# Nanobody substitutions against a bacterial DUF4352 protein

The surface this nanobody covers is a patch of strands and loops on a bacterial DUF4352 domain-containing protein. The strands offer hydrophobic and hydroxyl-bearing side chains, while the loops present a glutamate, a methionine and several phenylalanines. All structures and binding outcomes here are computed predictions, and none has been measured.

Target sequence: MLHVKLPTALALSLALAGTLALSACDDDNAPEPQQEEASTPTDGDTAGAPTADCPATSVAATTPGGATLTLEHAAAVSLEGGAAYTVYLSDFAIDAASLSMFSTPSVPETGTLFTVSVTIFNAQGELPVLEAGQVVEADRPFGELTFIVTTNEGATFDGNSAGQQGTVTLTAVGDPVCGTVEYSDNVRSLSGSFLAPTRSF

Starting nanobody: QVQLVESGGGLVQAGDSLRLSCAASGRTFSILAMGWFRQAPGKERERVASIQSYTGPTDYADSVKGRFTISRDNAKRTLYLQMNTLKPEDTAVYYCAANLANFRTYWGQGTQVTVSS

A model of the two together, with the target as the first chain:
């Protein structure tokens, strides 16, 4: 019975990943060791460092095509003086300063982009400013929008997807906008936290 | 869910004024922002002006600041672009756009503006 009782690969990868000057180099299997205190968000993110109330973006996702992945990049636009946010979640970097009021970011050929559009219309049909601590449920009433999820893969989404359910909890507003998303419908899902550098209009 | 129809384009001379209108219909309460874009032949479409539906901030391309004014009439669900001191460089098809709460953008069919020297 052959039993190689050494996870030698684990030790070697740790040693190689730990070599100092390569801490910023890319690693096929795992990121380089976090020797430079990489608790801060990476590329394209100019917002503040992650905190306990605003952790780095990590959102588990299932696409309409059945793929599963972790979305580690976020950026957002804010409209209406903070009454509306659109949070982009992706597996590629987005520069928040380049975001547009009238279009989505360009998606690389192999990239995945989810959007989470958050608004609350009150009983008077007004659009109140969103606040930290706010919990927003997926839109259930016809014609009342709370948040909507779309993706660049699968059918066009209009907010009436069958079986949609979940919440967005905002833990910070402004720049960055932070929170958690728990969402599913018949074809996609999101679960995790985001820290999104925000362009305000 | 939202339909946009532009009007008010035409042929004018340099220095003239023109007012474009964009009538919005459908679920207009969900419109968060509206804007005017233009596209000259052989050029990419560019933003001219925008306005936010509830709070009202406006923004303008540098090339039109001081000459063009975006406004809206919520009762009529109509967006306007007042274009003063028109130049030949303003010749383009002008498009109305709306950004909805579901972050979809709807476009009108466009209206031609031609400014002769």

Numbering runs sequentially along each chain, without an antibody numbering scheme. At the start, the nanobody's CDR2 loop hydrogen-bonds to target Glu80, its CDR3 loop reaches the target's strands, and loop and framework residues together surround target Phe102. Each variant carries one substitution in the nanobody and is compared with the template, the best design so far.

## Phenylalanine 103 to tryptophan

Q: Is the tryptophan 103 variant predicted to be a poorer binder than the template?

A: No, an equivalent one, and the template stays. In CDR3, Phe103 rests against target Val77, Thr86, Tyr88 and Thr104. Tryptophan keeps Val77, reaches Leu79 and Ser117, and hydrogen-bonds to Thr86. However, the nanobody repositions and loses target Tyr88, Thr104, Ile148 and Phe157, so gains and losses may cancel.

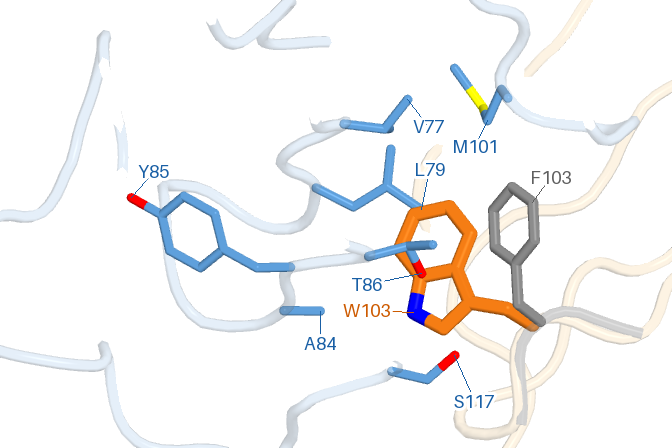
Phenylalanine 103 to tryptophan near target Val77, Leu79 and Thr86, with the old side chain gray, the new one orange and target residues blue. The close-ups each come from a single predicted structure, whose polar contacts are dashed; the description keeps to bonds found in a majority of the models.

## Asparagine 99 to leucine

Q: Is the leucine 99 variant expected to outperform the template at binding?

A: Yes, it outperforms in the prediction and becomes the template. Asn99 in CDR3 hydrogen-bonds to the backbone of target Met101 and touches Phe102. Leucine gives up that bond but lies against both hydrophobic side chains, which probably suits this greasy spot better. Nanobody Gln52 also gains contact with target Leu79 and Met101.

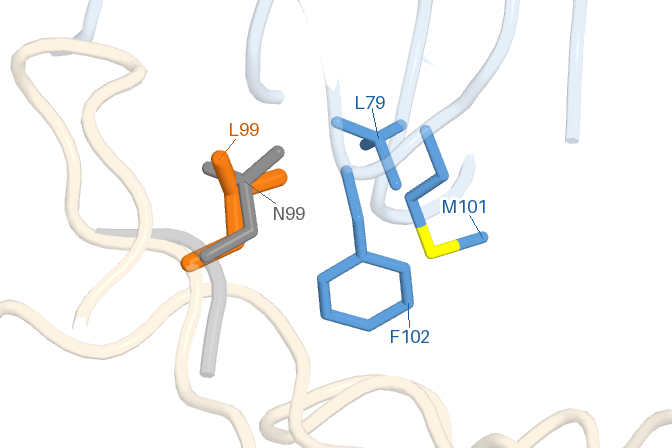
Asparagine 99 to leucine beside target Met101 and Phe102.

## Phenylalanine 103 to tryptophan, alongside Leu99

Q: Is the tryptophan 103 variant a stronger predicted binder on this template?

A: No, it binds about as well in the model and is set aside. Phe103 now touches target Val77, Leu79, Thr86 and Tyr88. Tryptophan covers similar ground, adding Tyr85 and hydrogen-bonding to Tyr88, while nanobody Gln52 loses its new contacts. Either aromatic ring seems adequate.

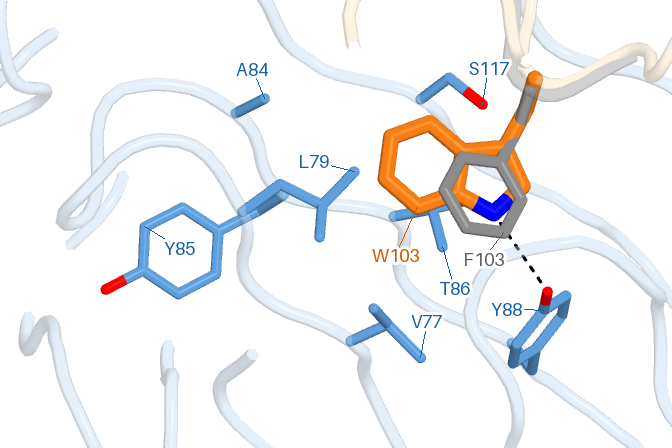
Phenylalanine 103 to tryptophan among target Val77, Leu79, Thr86 and Tyr88.

## Threonine 55 to leucine

Q: In which direction does threonine 55 to leucine push predicted binding?

A: Sharply downward, so the template stands. Thr55 in CDR2 hydrogen-bonds to target Glu80 through both backbone and side chain. Leucine keeps the backbone bond but has no hydroxyl to offer the carboxylate, a likely cause of the drop. The nanobody also settles differently.

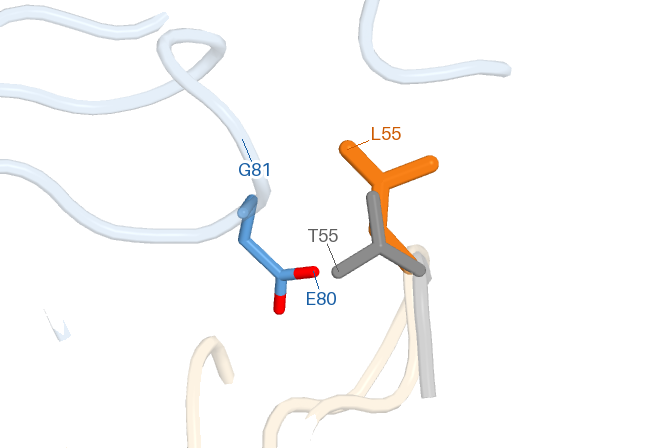
Threonine 55 to leucine near target Glu80 and Gly81.

## Asparagine 102 to aspartate

Q: Is the aspartate 102 variant modelled as a poorer binder than the template?

A: No, an equivalent binder, and Asn102 stays. This CDR3 asparagine only grazes target Ser117 and Ile148. Aspartate leans on Ile148 without gaining a polar partner, so its charge seems to matter little here.

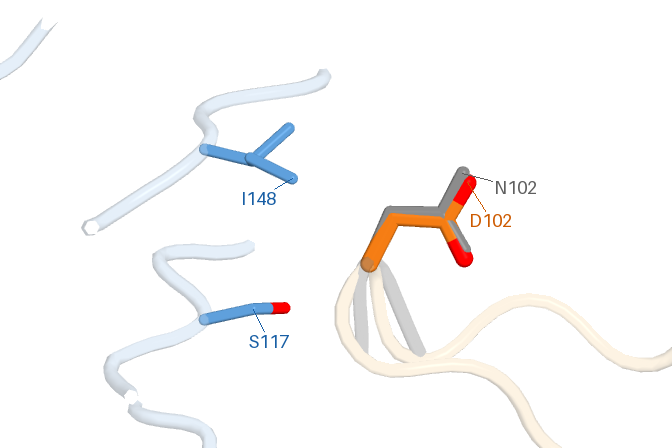
Asparagine 102 to aspartate near target Ser117 and Ile148.

## Serine 53 to arginine

Q: Does the arginine 53 variant outperform the template in predicted binding?

A: No, it underperforms and is dropped. Both residues at this CDR2 position bond to target Glu80 through their backbone, and arginine forms no salt bridge. Nanobody Thr55 gains bonds to the target backbone, while Phe103 trades target Tyr88 for Tyr85. These contacts do not clearly explain the decline.

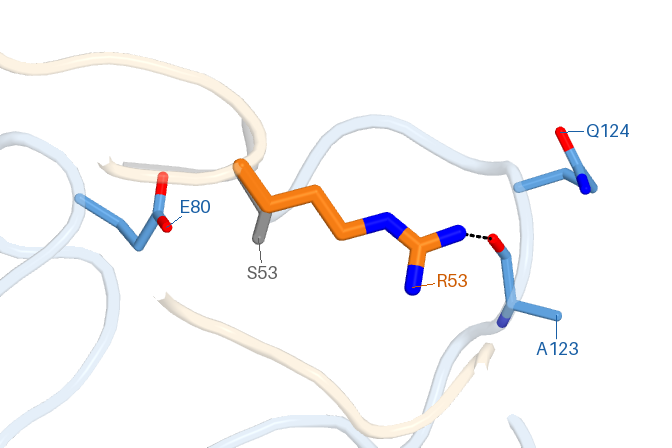
Serine 53 to arginine near target Glu80, Ala123 and Gln124.

## Tyrosine 54 to valine

Q: Is the valine 54 variant expected to be a stronger binder?

A: No, a weaker one, and Tyr54 stays. This CDR2 tyrosine bonds to target Glu80 through its backbone and lays its ring against Glu80, Phe121 and Leu127. Valine retains only Glu80, and nanobody Phe103 slips off target Val77 and Tyr88. A short, branched side chain may fit poorly here.

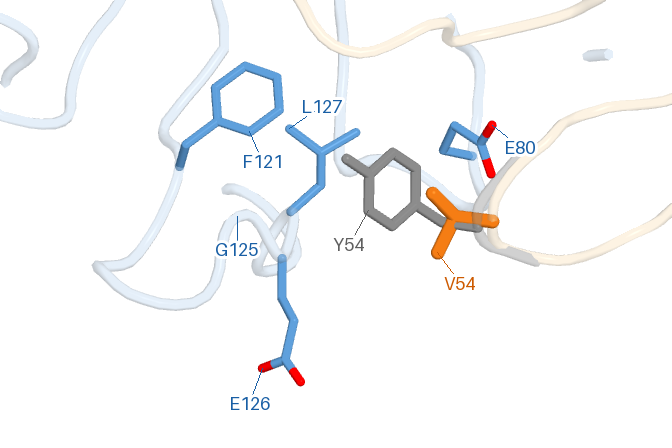
Tyrosine 54 to valine near target Glu80, Phe121 and Leu127.

## Tyrosine 54 to arginine

Q: Which way does tyrosine 54 to arginine move computed binding?

A: Nowhere much, and the template is unchanged. Arginine keeps the backbone bond to target Glu80 but loses the ring's contacts, including Phe121 and Leu127. Those contacts therefore appear replaceable. Positive charge near the glutamate might compensate, although no salt bridge appears.

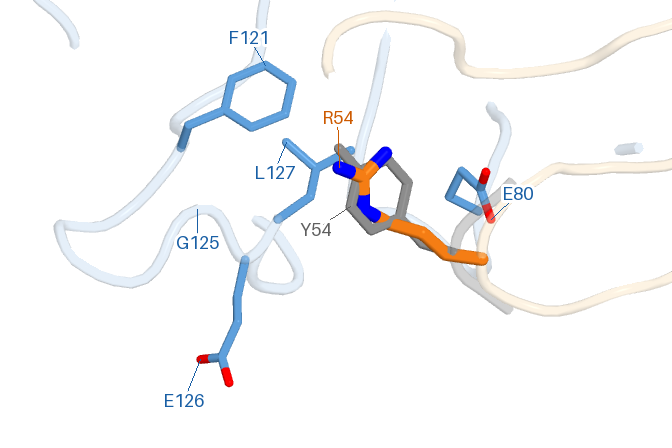
Tyrosine 54 to arginine near target Glu80, Phe121 and Leu127.

## Serine 53 to asparagine

Q: Is the asparagine 53 variant a poorer predicted binder than the template?

A: No, an equivalent binder, so Ser53 remains. The backbone bond to target Glu80 persists and no other contact changes. A modest, neutral polar side chain seems sufficient.

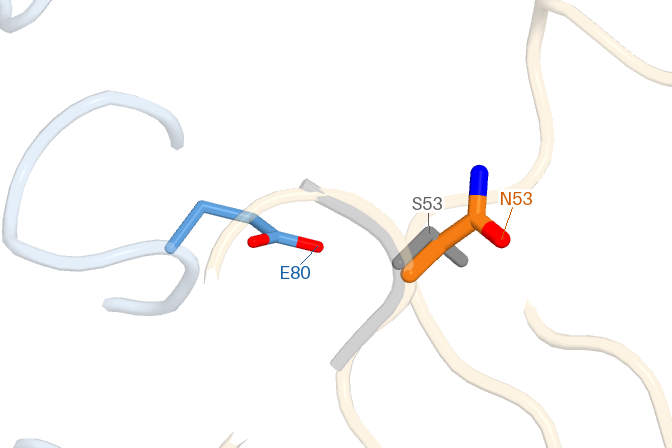
Serine 53 to asparagine beside target Glu80.

## Phenylalanine 103 to leucine

Q: Is the leucine 103 variant predicted to outperform the template at binding?

A: No, it underperforms, and Phe103 is kept. The nanobody moves, and leucine leaves target Val77, Leu79 and Tyr88 to sit against Thr86, Thr115 and Ser117. Since tryptophan is tolerated, this patch probably favors a broad aromatic face over a smaller aliphatic group.

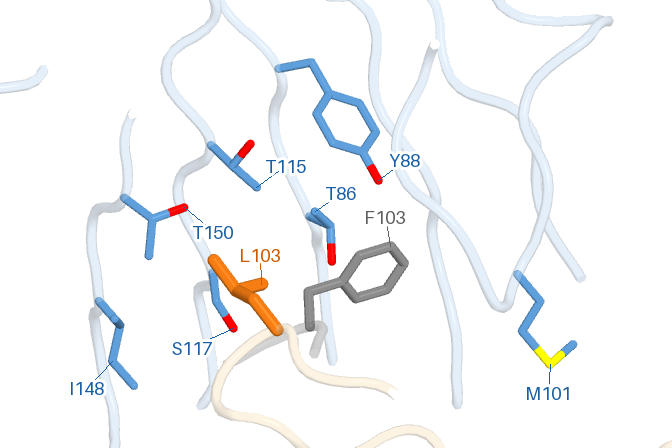
Phenylalanine 103 to leucine near target Thr86, Tyr88, Thr115 and Ser117.

## Serine 53 to aspartate

Q: Is the aspartate 53 variant a stronger binder in the model?

A: No, a far weaker one, and it is discarded. Serine's backbone bonds to target Glu80, whereas the aspartate variant yields no reliable placement from which to read contacts. Because the similarly sized asparagine is tolerated, repulsion from Glu80 is a plausible cause.

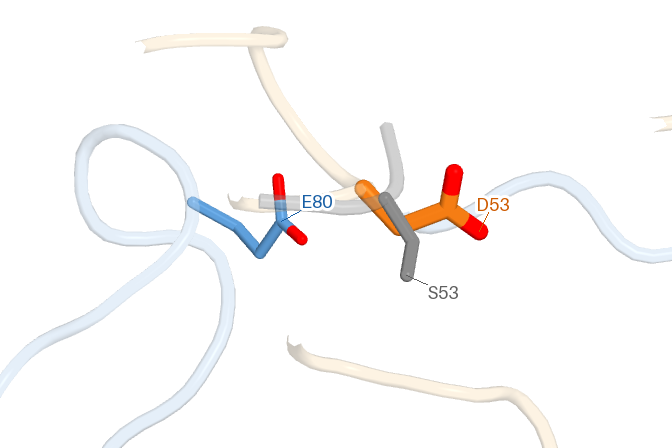
Serine 53 to aspartate near target Glu80, with the variant overlaid on the earlier design's pose.

## Threonine 105 to phenylalanine

Q: In which direction does threonine 105 to phenylalanine push modelled binding?

A: Steeply downward, and Thr105 stays. This CDR3 threonine touches target Phe102 and hydrogen-bonds to its backbone. Phenylalanine contacts target Phe102 and Ser103, but the bond disappears and the nanobody is displaced. The missing hydroxyl, the added bulk or both may be responsible.

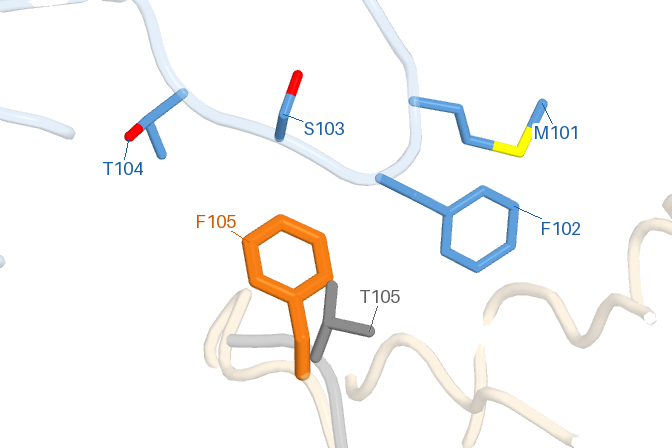
Threonine 105 to phenylalanine near target Phe102 and Ser103, with the old binder overlaid on the new pose.

## Tyrosine 54 to isoleucine

Q: Is the isoleucine 54 variant expected to bind more poorly than the template?

A: Yes, far more poorly, so it is dropped. Isoleucine keeps target Glu80 and Leu127 but loses Phe121. Arginine loses more without a penalty, so contacts alone cannot explain this. Like valine, isoleucine branches close to the backbone, which this loop may accommodate badly.

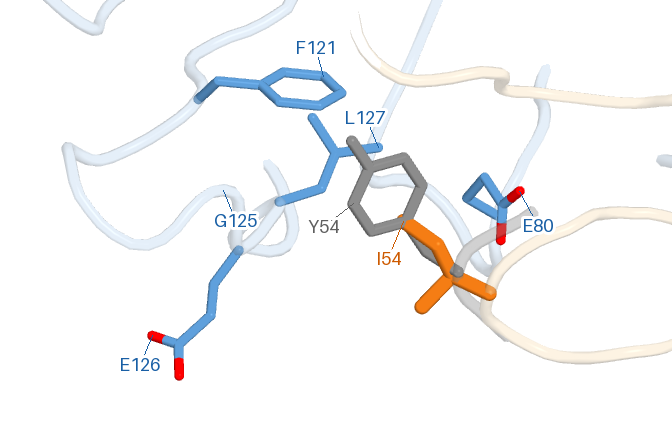
Tyrosine 54 to isoleucine near target Glu80, Phe121 and Leu127.

## Arginine 104 to isoleucine

Q: Does the isoleucine 104 variant outperform the template in computed binding?

A: No, they perform alike, and Arg104 stays. Although this CDR3 arginine touches target Phe157 in the starting design, it has no consistent contact in the template. Isoleucine has none either, which probably explains the indifference.

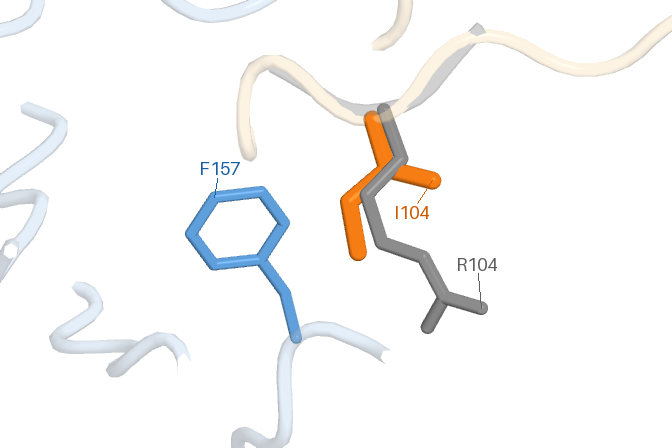
Arginine 104 to isoleucine near target Phe157.

## Tyrosine 54 to glycine

Q: Is the glycine 54 variant predicted to be a stronger binder?

A: No, it is far weaker, and the template holds. Of the tyrosine's contacts, only the backbone bond to target Glu80 survives, and neighboring nanobody Thr55 loses its side-chain bond to that glutamate. Glycine's flexibility may loosen the loop in a way that arginine does not.

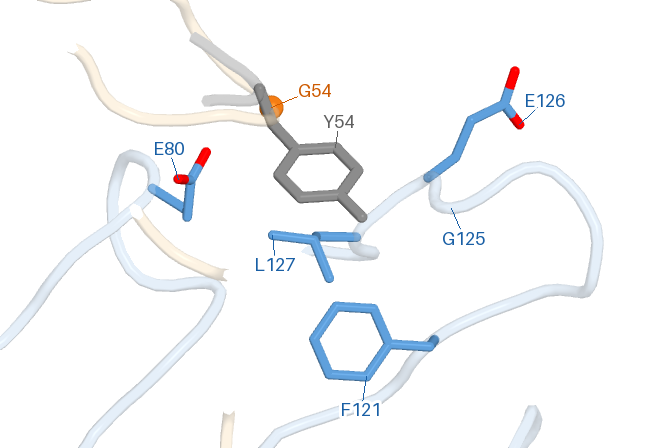
Tyrosine 54 to glycine near target Glu80, Phe121 and Leu127.

## Alanine 97 to tryptophan

Q: Which way does alanine 97 to tryptophan push expected binding?

A: Far downward, so Ala97 is retained. This small residue at the base of CDR3 touches target Phe102. With tryptophan, the complex cannot be modelled with confidence. The large ring probably takes up the space that the target's phenylalanine needs.

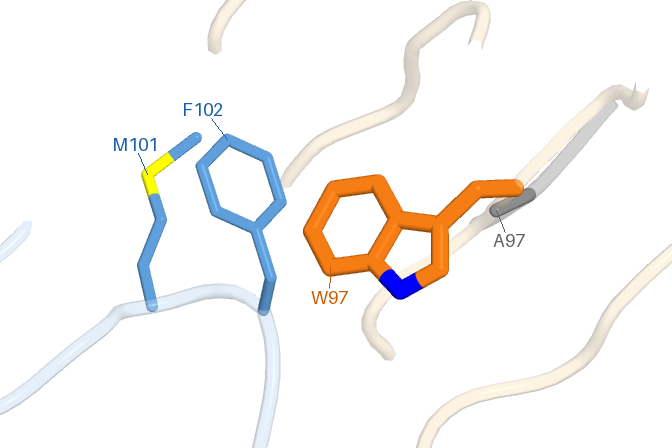
Alanine 97 to tryptophan near target Met101 and Phe102.

## Threonine 55 to valine

Q: Is the valine 55 variant a poorer predicted binder than the template?

A: Yes, much poorer, and Thr55 stays. Valine still touches target Glu80, but both the backbone and side-chain hydrogen bonds vanish as the nanobody reorients. Valine nearly matches threonine in shape, so this result and the leucine result together point to the hydroxyl.

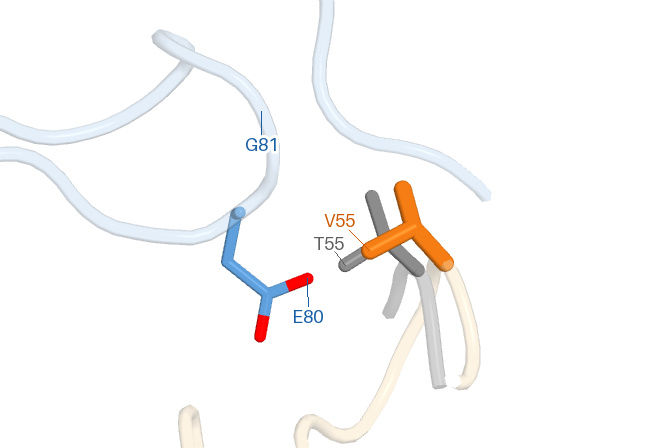
Threonine 55 to valine near target Glu80 and Gly81.

## Proline 57 to lysine

Q: Is the lysine 57 variant modelled to outperform the template at binding?

A: Yes, it outperforms and becomes the template. Pro57 in CDR2 has no lasting contact with the target, while lysine reaches target Phe201. The nanobody adjusts its position, and its Gln52 loses target Leu79. Lysine's long chain can lie against an aromatic ring, which may explain the gain, though removing proline's backbone constraint could also contribute.

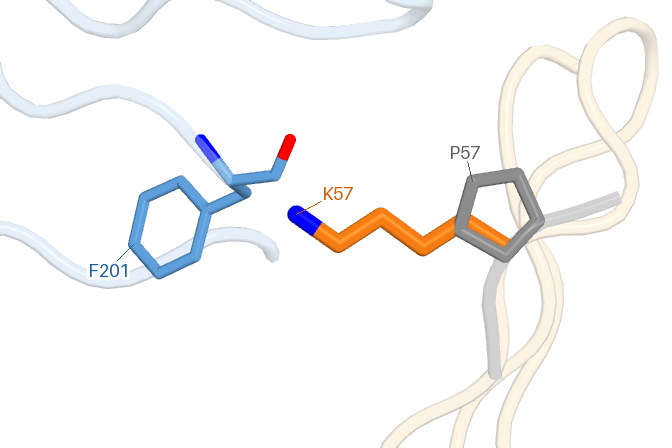
Proline 57 to lysine beside target Phe201, with the old binder overlaid on the new pose.

## The resulting nanobody

The best design carries asparagine 99 to leucine and proline 57 to lysine. It is predicted to bind far better than the starting nanobody, with a confidently modelled interface.

Final sequence: QVQLVESGGGLVQAGDSLRLSCAASGRTFSILAMGWFRQAPGKERERVASIQSYTGKTDYADSVKGRFTISRDNAKRTLYLQMNTLKPEDTAVYYCAALLANFRTYWGQGTQVTVSS

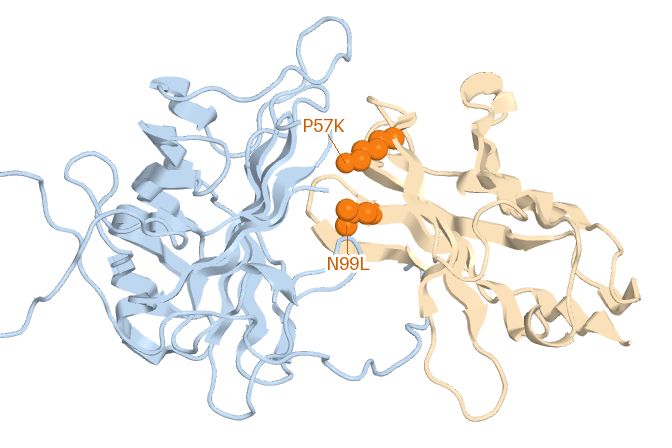
The whole final complex, with the target pale blue, the binder pale orange and the substituted side chains Lys57 and Leu99 as orange spheres.

## What this target wants from a binder

At target Glu80, the predictions favor backbone hydrogen bonds from nanobody positions 53 to 55 and a threonine hydroxyl at 55. Position 53 suits serine or asparagine, and position 54 suits tyrosine or arginine. Nearby, nanobody Gln52 bonds to the backbone of target Glu80 and Phe201, and lysine at 57 is favored over proline.

Around target Met101 and Phe102, the predictions favor a hydrophobic pocket, lined by nanobody Ala33, Phe37, Ser50, a small residue at 97 and leucine at 99, with Thr105 bonding to the target backbone. The strand patch of target Val77, Leu79, Thr86 and Tyr88 prefers an aromatic ring at nanobody position 103. Nanobody positions 102 and 104 each tolerate the one substitution tried.

The nanobody choices to avoid, as predicted, are aspartate or arginine at 53, glycine, valine or isoleucine at 54, loss of the hydroxyl at 55, leucine at 103, and bulky rings at 97 or 105.